# Mutating a minibinder against a Limnohabitans carrier domain-containing protein

The target was a carrier domain-containing protein from unclassified Limnohabitans.

Target sequence: MELIKDNVRNQIASLLQEHMDIDPVLALQDTLFTELHKDFDSLSLLELQLLLEKEFEMEFDGLDRTAKMPTNVSEMADALIREHVLYLQRQAKKQIAKPDKSSESAAG

Starting binder sequence: SPDAEARRRRRLRRKKRAYRLLEDAYHRRVERAGLDGEAQARAFEILQENHRAVIATDDEAEFARLVRRGRRELDDFVASQ

Folding the sequences together gives this model.
């Protein structure tokens, strides 16, 4: 499944509005997170990450390993799209490496 | 002081929200794995142990580390099944 950046950006803005009371119009203008919310910090990024994992049914792995954390909606969208590709690659490797688990589970 | 109390209340609200999100993530992972009754119960024990550590910390960086550790522990357990 391919994610479209503008759709991802809109979803991020919606989550920021719902969970952090951030104006989505300002968020979509790629205003810095710290300008959108005075207390935006590493915990806020973790919370946003967990919300996105739920929304997109995926798991981030590399965000904590990057040298530069996302600072606005477009950067977060780029990070999510990158992590989603990596997530799908990991899931594909699991299917190849453990096909017997799927076959035996389906035998019922 | 009022400032210290305000910071404390904010930390508690943020911890509560983050814990709910983490618990949600654990439940989705367990459901996706299709674990049976004993394995499912063990997976939820891992969540409970992680939850106690998360509740005990006041440090945001430690909170993030504990979340990542809990996810890794669950993934390791699921892989062993």
């Amino acid at each position: 499944m391919e994610l479209i950046k503008d759709n991802v950006r809109n979803q991020i803005a919606s989550l920021l509005q719902e969970h952090m009371d951030i104006d989505p119009v300002l968020a979509l203008q790629d205003t810095l997170f710290t300008e959108l919310h005075k207390d935006f910090d590493s915990l806020s990024l973790l919370e946003l990450q967990l919300l996105l994992e739920k929304e997109f049914e995926m798991e981030f792995d590399g965000l904590d390993r990057t040298a530069k954390m996302p600072t606005n909606v477009s950067e977060m969208a780029d990070a999510l799209i990158r992590e989603h590709v990596l997530y799908l690659q990991r899931q594909a490797k699991k299917q190849i490496a453990k096909p017997d688990k799927s076959s035996e589970s389906a035998a019922g | 002081s009022p400032d210290a109390e305000a910071r404390r209340r904010r930390r508690l609200r943020r911890k509560k929200r983050a814990y709910r999100l983490l618990e949600d993530a654990y439940h989705r992972r367990v459901e996706r794995a299709g674990l049976d009754g004993e394995a499912q119960a063990r997976a939820f024990e891992i969540l409970q142990e992680n939850h106690r550590a998360v509740i005990a910390t006041d440090d945001e960086a430690e909170f993030a580390r504990l979340v990542r550790r809990g996810r890794r522990e669950l993934d390791d357990f699921v892989a062993s099944q």

All complexes described here were modeled, and the binding outcomes drawn from them are predictions rather than measurements.

## 1. A18->I and R32->I

In the binder's first helix, A18 only grazed target E47 and L50, while R32 had no stable contact. Together, the mutations were predicted to be neutral and were not kept. I18 packed against target L43, L46 and E47, suggesting room for a larger nonpolar side chain but little reward for it.

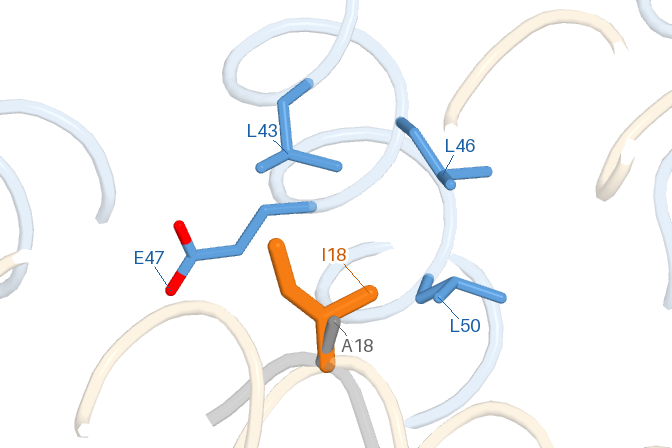
A18->I beside target L43, L46, E47 and L50, with the old side chain gray, the new one orange and target residues blue. Each close-up shows one of several predicted models, with close polar atoms joined by dashes; the description keeps to bonds found in a majority of the models.

## 2. L21->I

Binder L21, in helix 1, rested on target L50 and L51. Predicted binding was unchanged with isoleucine, so leucine stayed. I21 touched the same leucines plus target E47, and the isomers probably covered this hydrophobic patch about equally well.

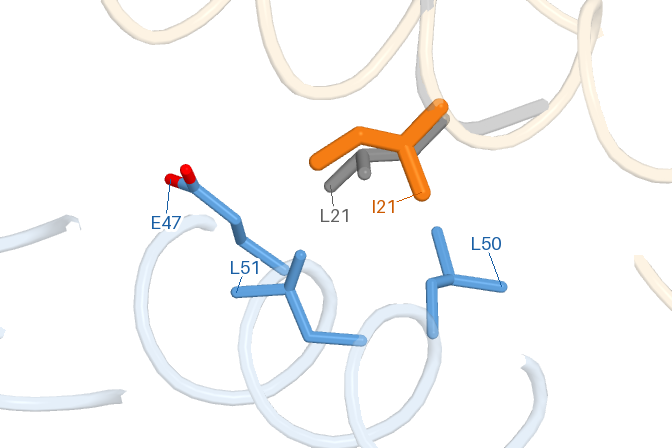
L21->I with target E47, L50 and L51.

## 3. A64->K

A64, in the binder's third helix, lightly touched target L46. The variant was predicted to bind far more weakly and was dropped. It could not be placed reliably on the target, so its contacts were unknown. A charged side chain may have been costly to bury beside the target's leucines.

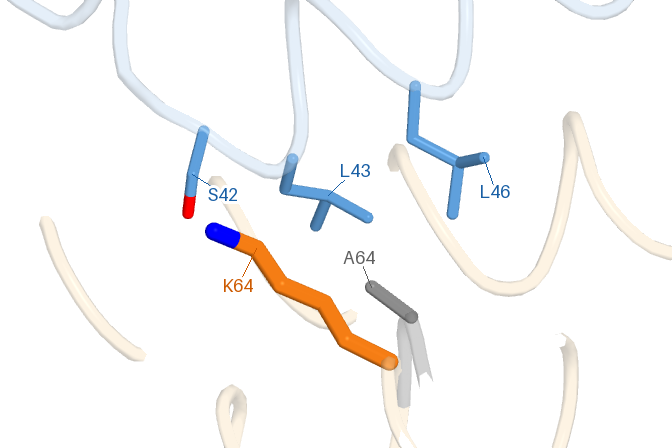
A64->K overlaid on the baseline's pose, with target S42, L43 and L46.

## 4. R71->F

Binder R71, in helix 3, formed a salt bridge with target E53 and a hydrogen bond to the backbone of target F60. Predicted binding improved, and the variant became the baseline. F71 packed against target L50, while binder R29 took over the polar contacts with E53 and F60. The design thus seemed to gain hydrophobic packing without leaving those partners unsatisfied.

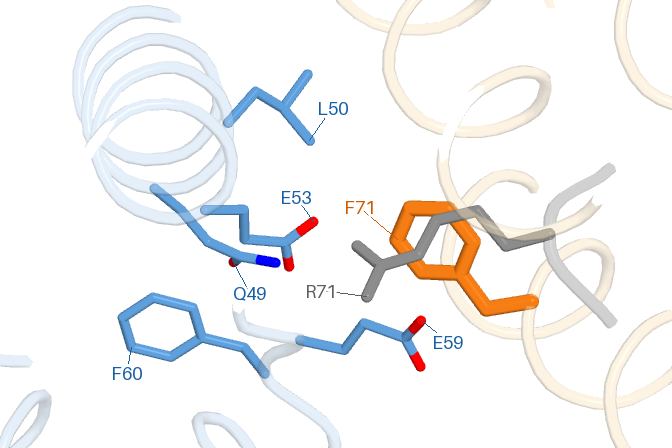
R71->F with target Q49, L50, E53, E59 and F60.

## 5. L22->V

Binder L22, in helix 1, made only marginal contact with target L50. With valine, the design was predicted to bind far more tightly, and it became the baseline. V22 settled against L50, and binder E60 gained contact with target L43. The shorter side chain may have let the helices seat better, although these small contact changes hardly explained so large an effect.

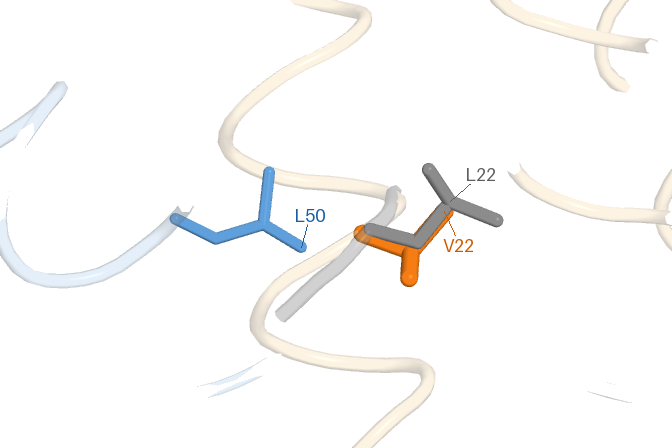
L22->V beside target L50.

## 6. F63->K

Binder F63, in helix 3, lay against target L43. The mutation was predicted to be neutral and was not adopted. K63 found no lasting partner, suggesting that the ring's contact was dispensable. Elsewhere, a salt bridge formed between binder R29 and target E59, while that between binder D24 and target K54 disappeared.

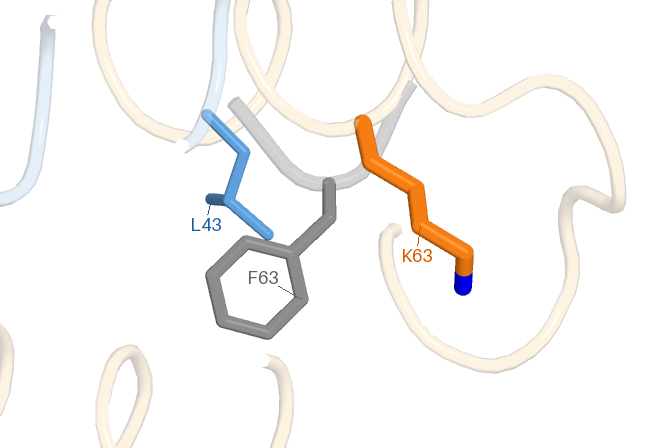
F63->K beside target L43.

## 7. L21->Y and Q81->D

Binder L21 packed against target E47, L50 and L51, whereas the binder's terminal Q81 had no regular contact. Predicted binding was reduced, and the baseline stood. Y21 retained those neighbors and hydrogen-bonded to target H19, while D81 stayed unengaged. Its location made tyrosine the likelier cause, though this pair alone could not establish that.

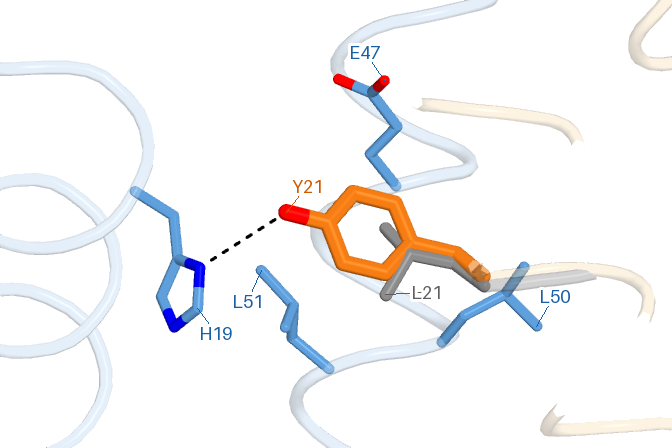
L21->Y with target H19, E47, L50 and L51.

## 8. L21->Y

Here binder L21, lying on target E47, L50 and L51, was mutated alone. This variant was also predicted to bind more weakly and was discarded, showing that tyrosine was enough for the loss. Y21 again kept the packing and bonded to target H19. That bond apparently did not compensate for fitting a bulkier, more polar ring onto the patch.

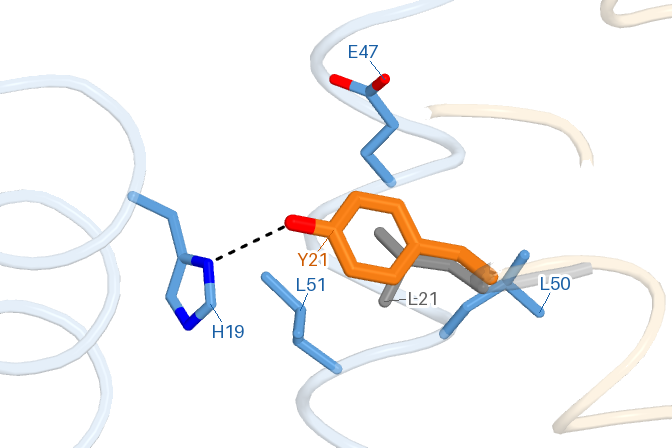
The single mutation L21->Y with target H19, E47, L50 and L51.

## 9. R28->Y

Binder R28, in helix 1, leaned against target K54 despite their shared positive charge. Tyrosine was predicted to be strongly deleterious and was not kept. Y28 lost that contact and only brushed target E59. A rigid ring may have been unable to follow the surface as the long, flexible arginine did.

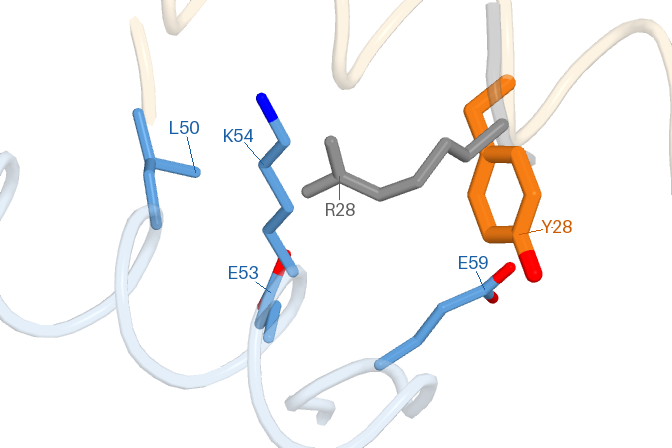
R28->Y with target L50, E53, K54 and E59.

## 10. R14->Y

Binder R14, in helix 1, made a salt bridge with target D41, a hydrogen bond to target S44 and a packing contact with target L43. Predicted binding was greatly reduced, so arginine stayed. Y14 held only L43, and binder V22, D24 and E60 lost their contacts with target L50, K54 and L43, respectively. The arginine's polar bonds probably helped position the wider interface.

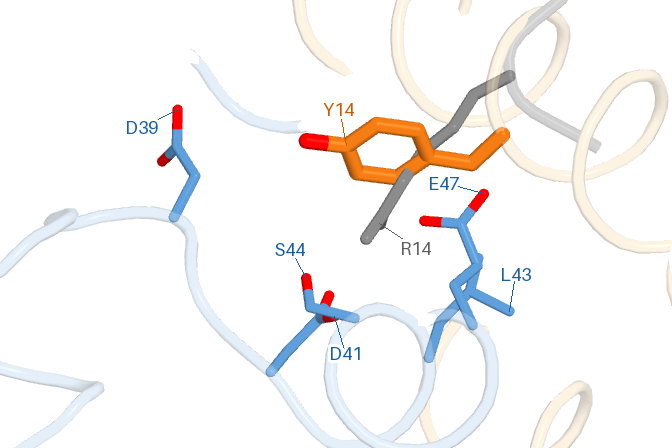
R14->Y with target D39, D41, L43, S44 and E47.

## 11. A61->E

Binder A61, in helix 3, just reached target S42. Glutamate left predicted binding unchanged and was not carried forward. E61 touched S42 just as faintly, as might be expected at a rim position where a charge can stay in water.

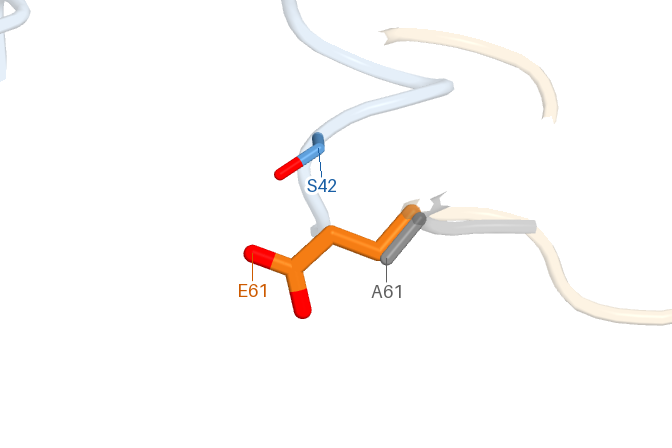
A61->E beside target S42.

## 12. A18->K

In the baseline, binder A18 sat against target L43 and E47. The lysine variant was predicted to bind much more weakly and was rejected. No dependable arrangement of the complex emerged. Since isoleucine had been tolerated in variant 1, burying a charge was a likelier problem than bulk alone, even with acidic E47 nearby.

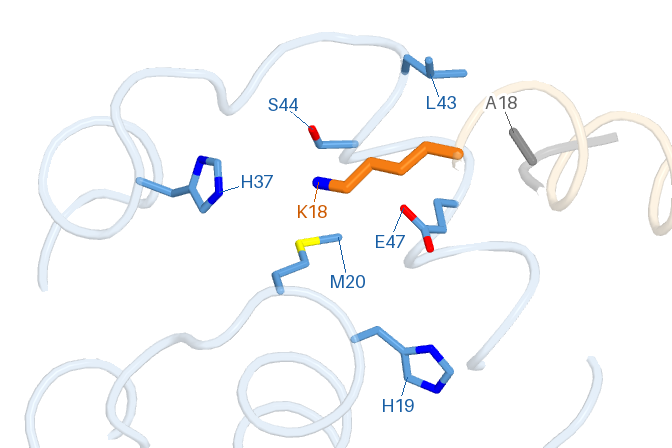
A18->K with target residues including L43, S44 and E47.

## 13. V22->L and A61->G

Binder V22 packed against target L50, and binder A61 skimmed target S42. The pair was predicted to be deleterious, leaving the baseline in place. L22 scarcely met L50, G61 had no stable contact, and binder A18 and E60 came away from target L43. This agreed with the preference for valine in variant 5, though glycine may also have destabilized helix 3.

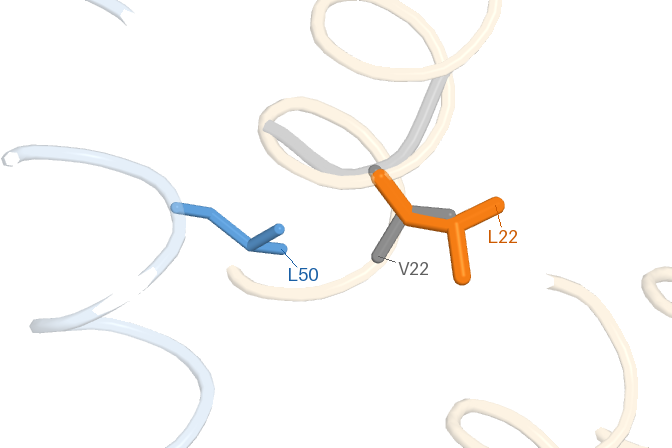
V22->L beside target L50.

## 14. Q81->W

Q81, at the binder's C-terminus, had no persistent partner on the target. Tryptophan was predicted to be neutral and was not retained. W81 found no partner either, probably because it lay outside the interface. The contact between binder V22 and target L50 also lapsed, suggesting that it was not the whole reason for valine's advantage.

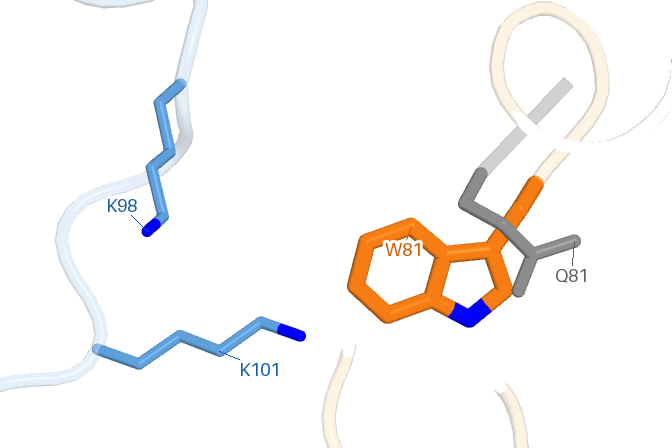
Q81->W with target K98 and K101.

## 15. L21->E and R72->K

Binder L21 covered target E47, L50 and L51, while R72 in binder helix 3 formed a salt bridge with target D64. Predicted binding was reduced, and neither mutation was kept. E21 traded its packing for a salt bridge with target K54, and K72 lost hold of D64. Either the uncovered leucines or lysine's shorter reach could have been responsible.

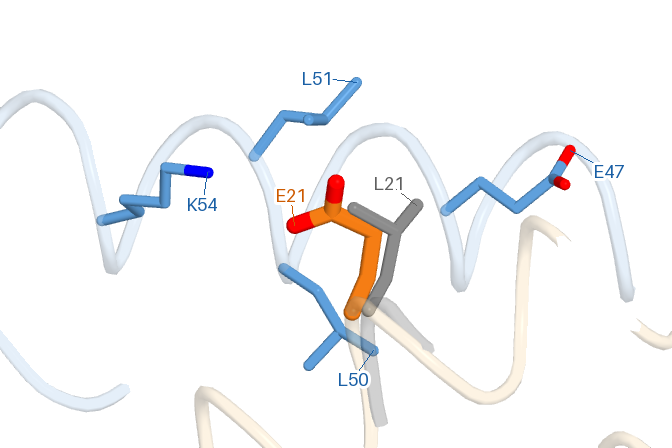
L21->E with target E47, L50, L51 and K54.

## 16. R14->E

This mutation reversed the charge of binder R14, which engaged target D41, L43 and S44. The variant was predicted to bind more weakly and was set aside. E14 merely grazed target L43 and E47. As with tyrosine, losing the bonds to D41 and S44 was the likely cause, though why tyrosine fared worse remained unclear.

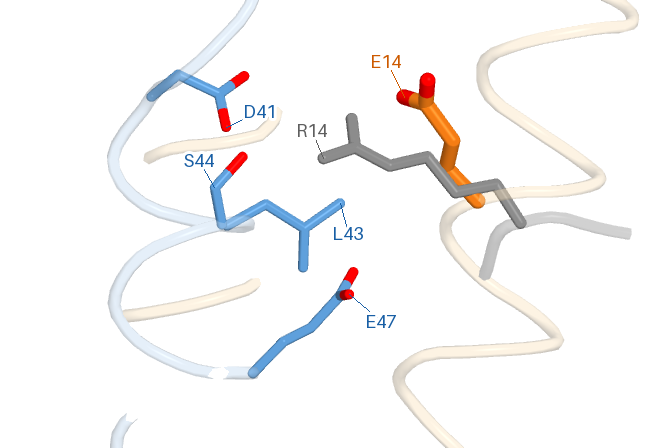
R14->E with target D41, L43, S44 and E47.

## 17. R68->M

Binder R68, in helix 3, lay on target L46 and hydrogen-bonded to target Q49. Predicted binding was unchanged, as was the baseline. M68 packed against target D64 instead, and binder F63 picked up L46, which may have offset the lost contacts.

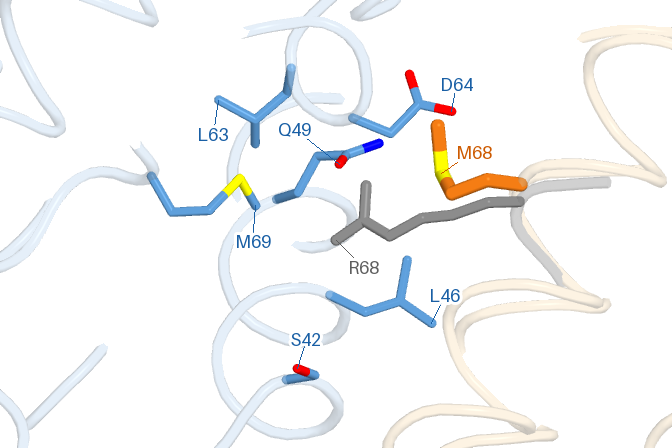
R68->M with target residues including L46, Q49 and D64.

## 18. K15->F and A64->L

K15, in binder helix 1, had no stable contact, while binder A64 rested against target S42 and L46. The pair was predicted to be beneficial and became the baseline. F15 packed against target L43, and L64 reached L43 while keeping S42 and L46. Fuller burial of L43 plausibly outweighed losses elsewhere, including binder V67's contact with L46, but neither mutation could be credited alone. The acceptance of leucine suggested that lysine's problem at position 64 had been charge more than size.

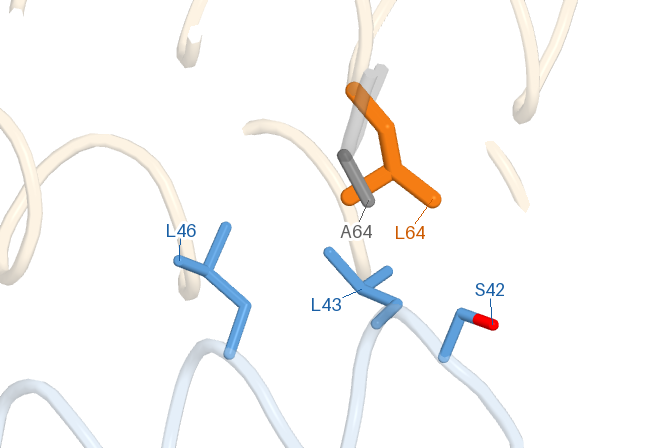
A64->L with target S42, L43 and L46.

## What this target wants from a binder

The best design carried K15->F, L22->V, A64->L and R71->F. It had a confidently modeled interface and was predicted to bind far more tightly than the starting binder.

Final binder sequence: SPDAEARRRRRLRRFKRAYRLVEDAYHRRVERAGLDGEAQARAFEILQENHRAVIATDDEAEFLRLVRRGFRELDDFVASQ

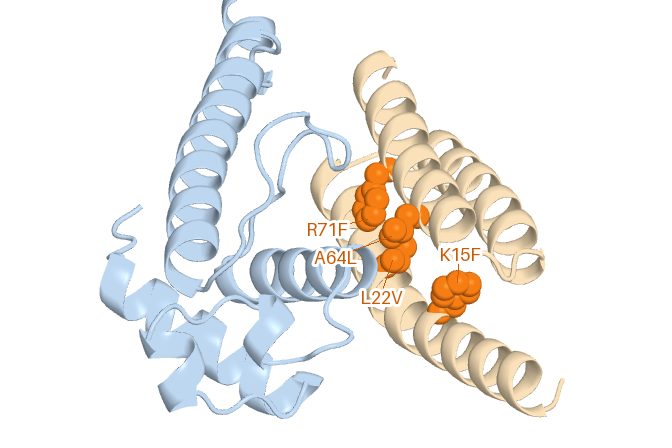
The final complex, with the target pale blue, the binder pale orange and side chains that differ from the start as orange spheres.

The predictions favored well-fitted nonpolar side chains over the target's leucines. Around target L50 and L51, this meant leucine or isoleucine at binder position 21, valine at 22 and phenylalanine at 71. Around target L43 and L46, it meant a nonpolar residue such as alanine at binder position 18, along with F15 and L64, which were tested only together.

Around this core, the predictions favored keeping binder R14 against target D41 and S44, and binder R28 against target K54. Binder R10, R29, R32 and R72 also paired with target acids in the final model, although their separate contributions were not established. Binder positions 61, 63, 68 and 81 each accepted a substitution with no predicted gain.

The predictions argued against lysine at binder positions 18 and 64, tyrosine at 14, 21 and 28, glutamate at 14 and possibly 21, and leucine in place of valine at 22.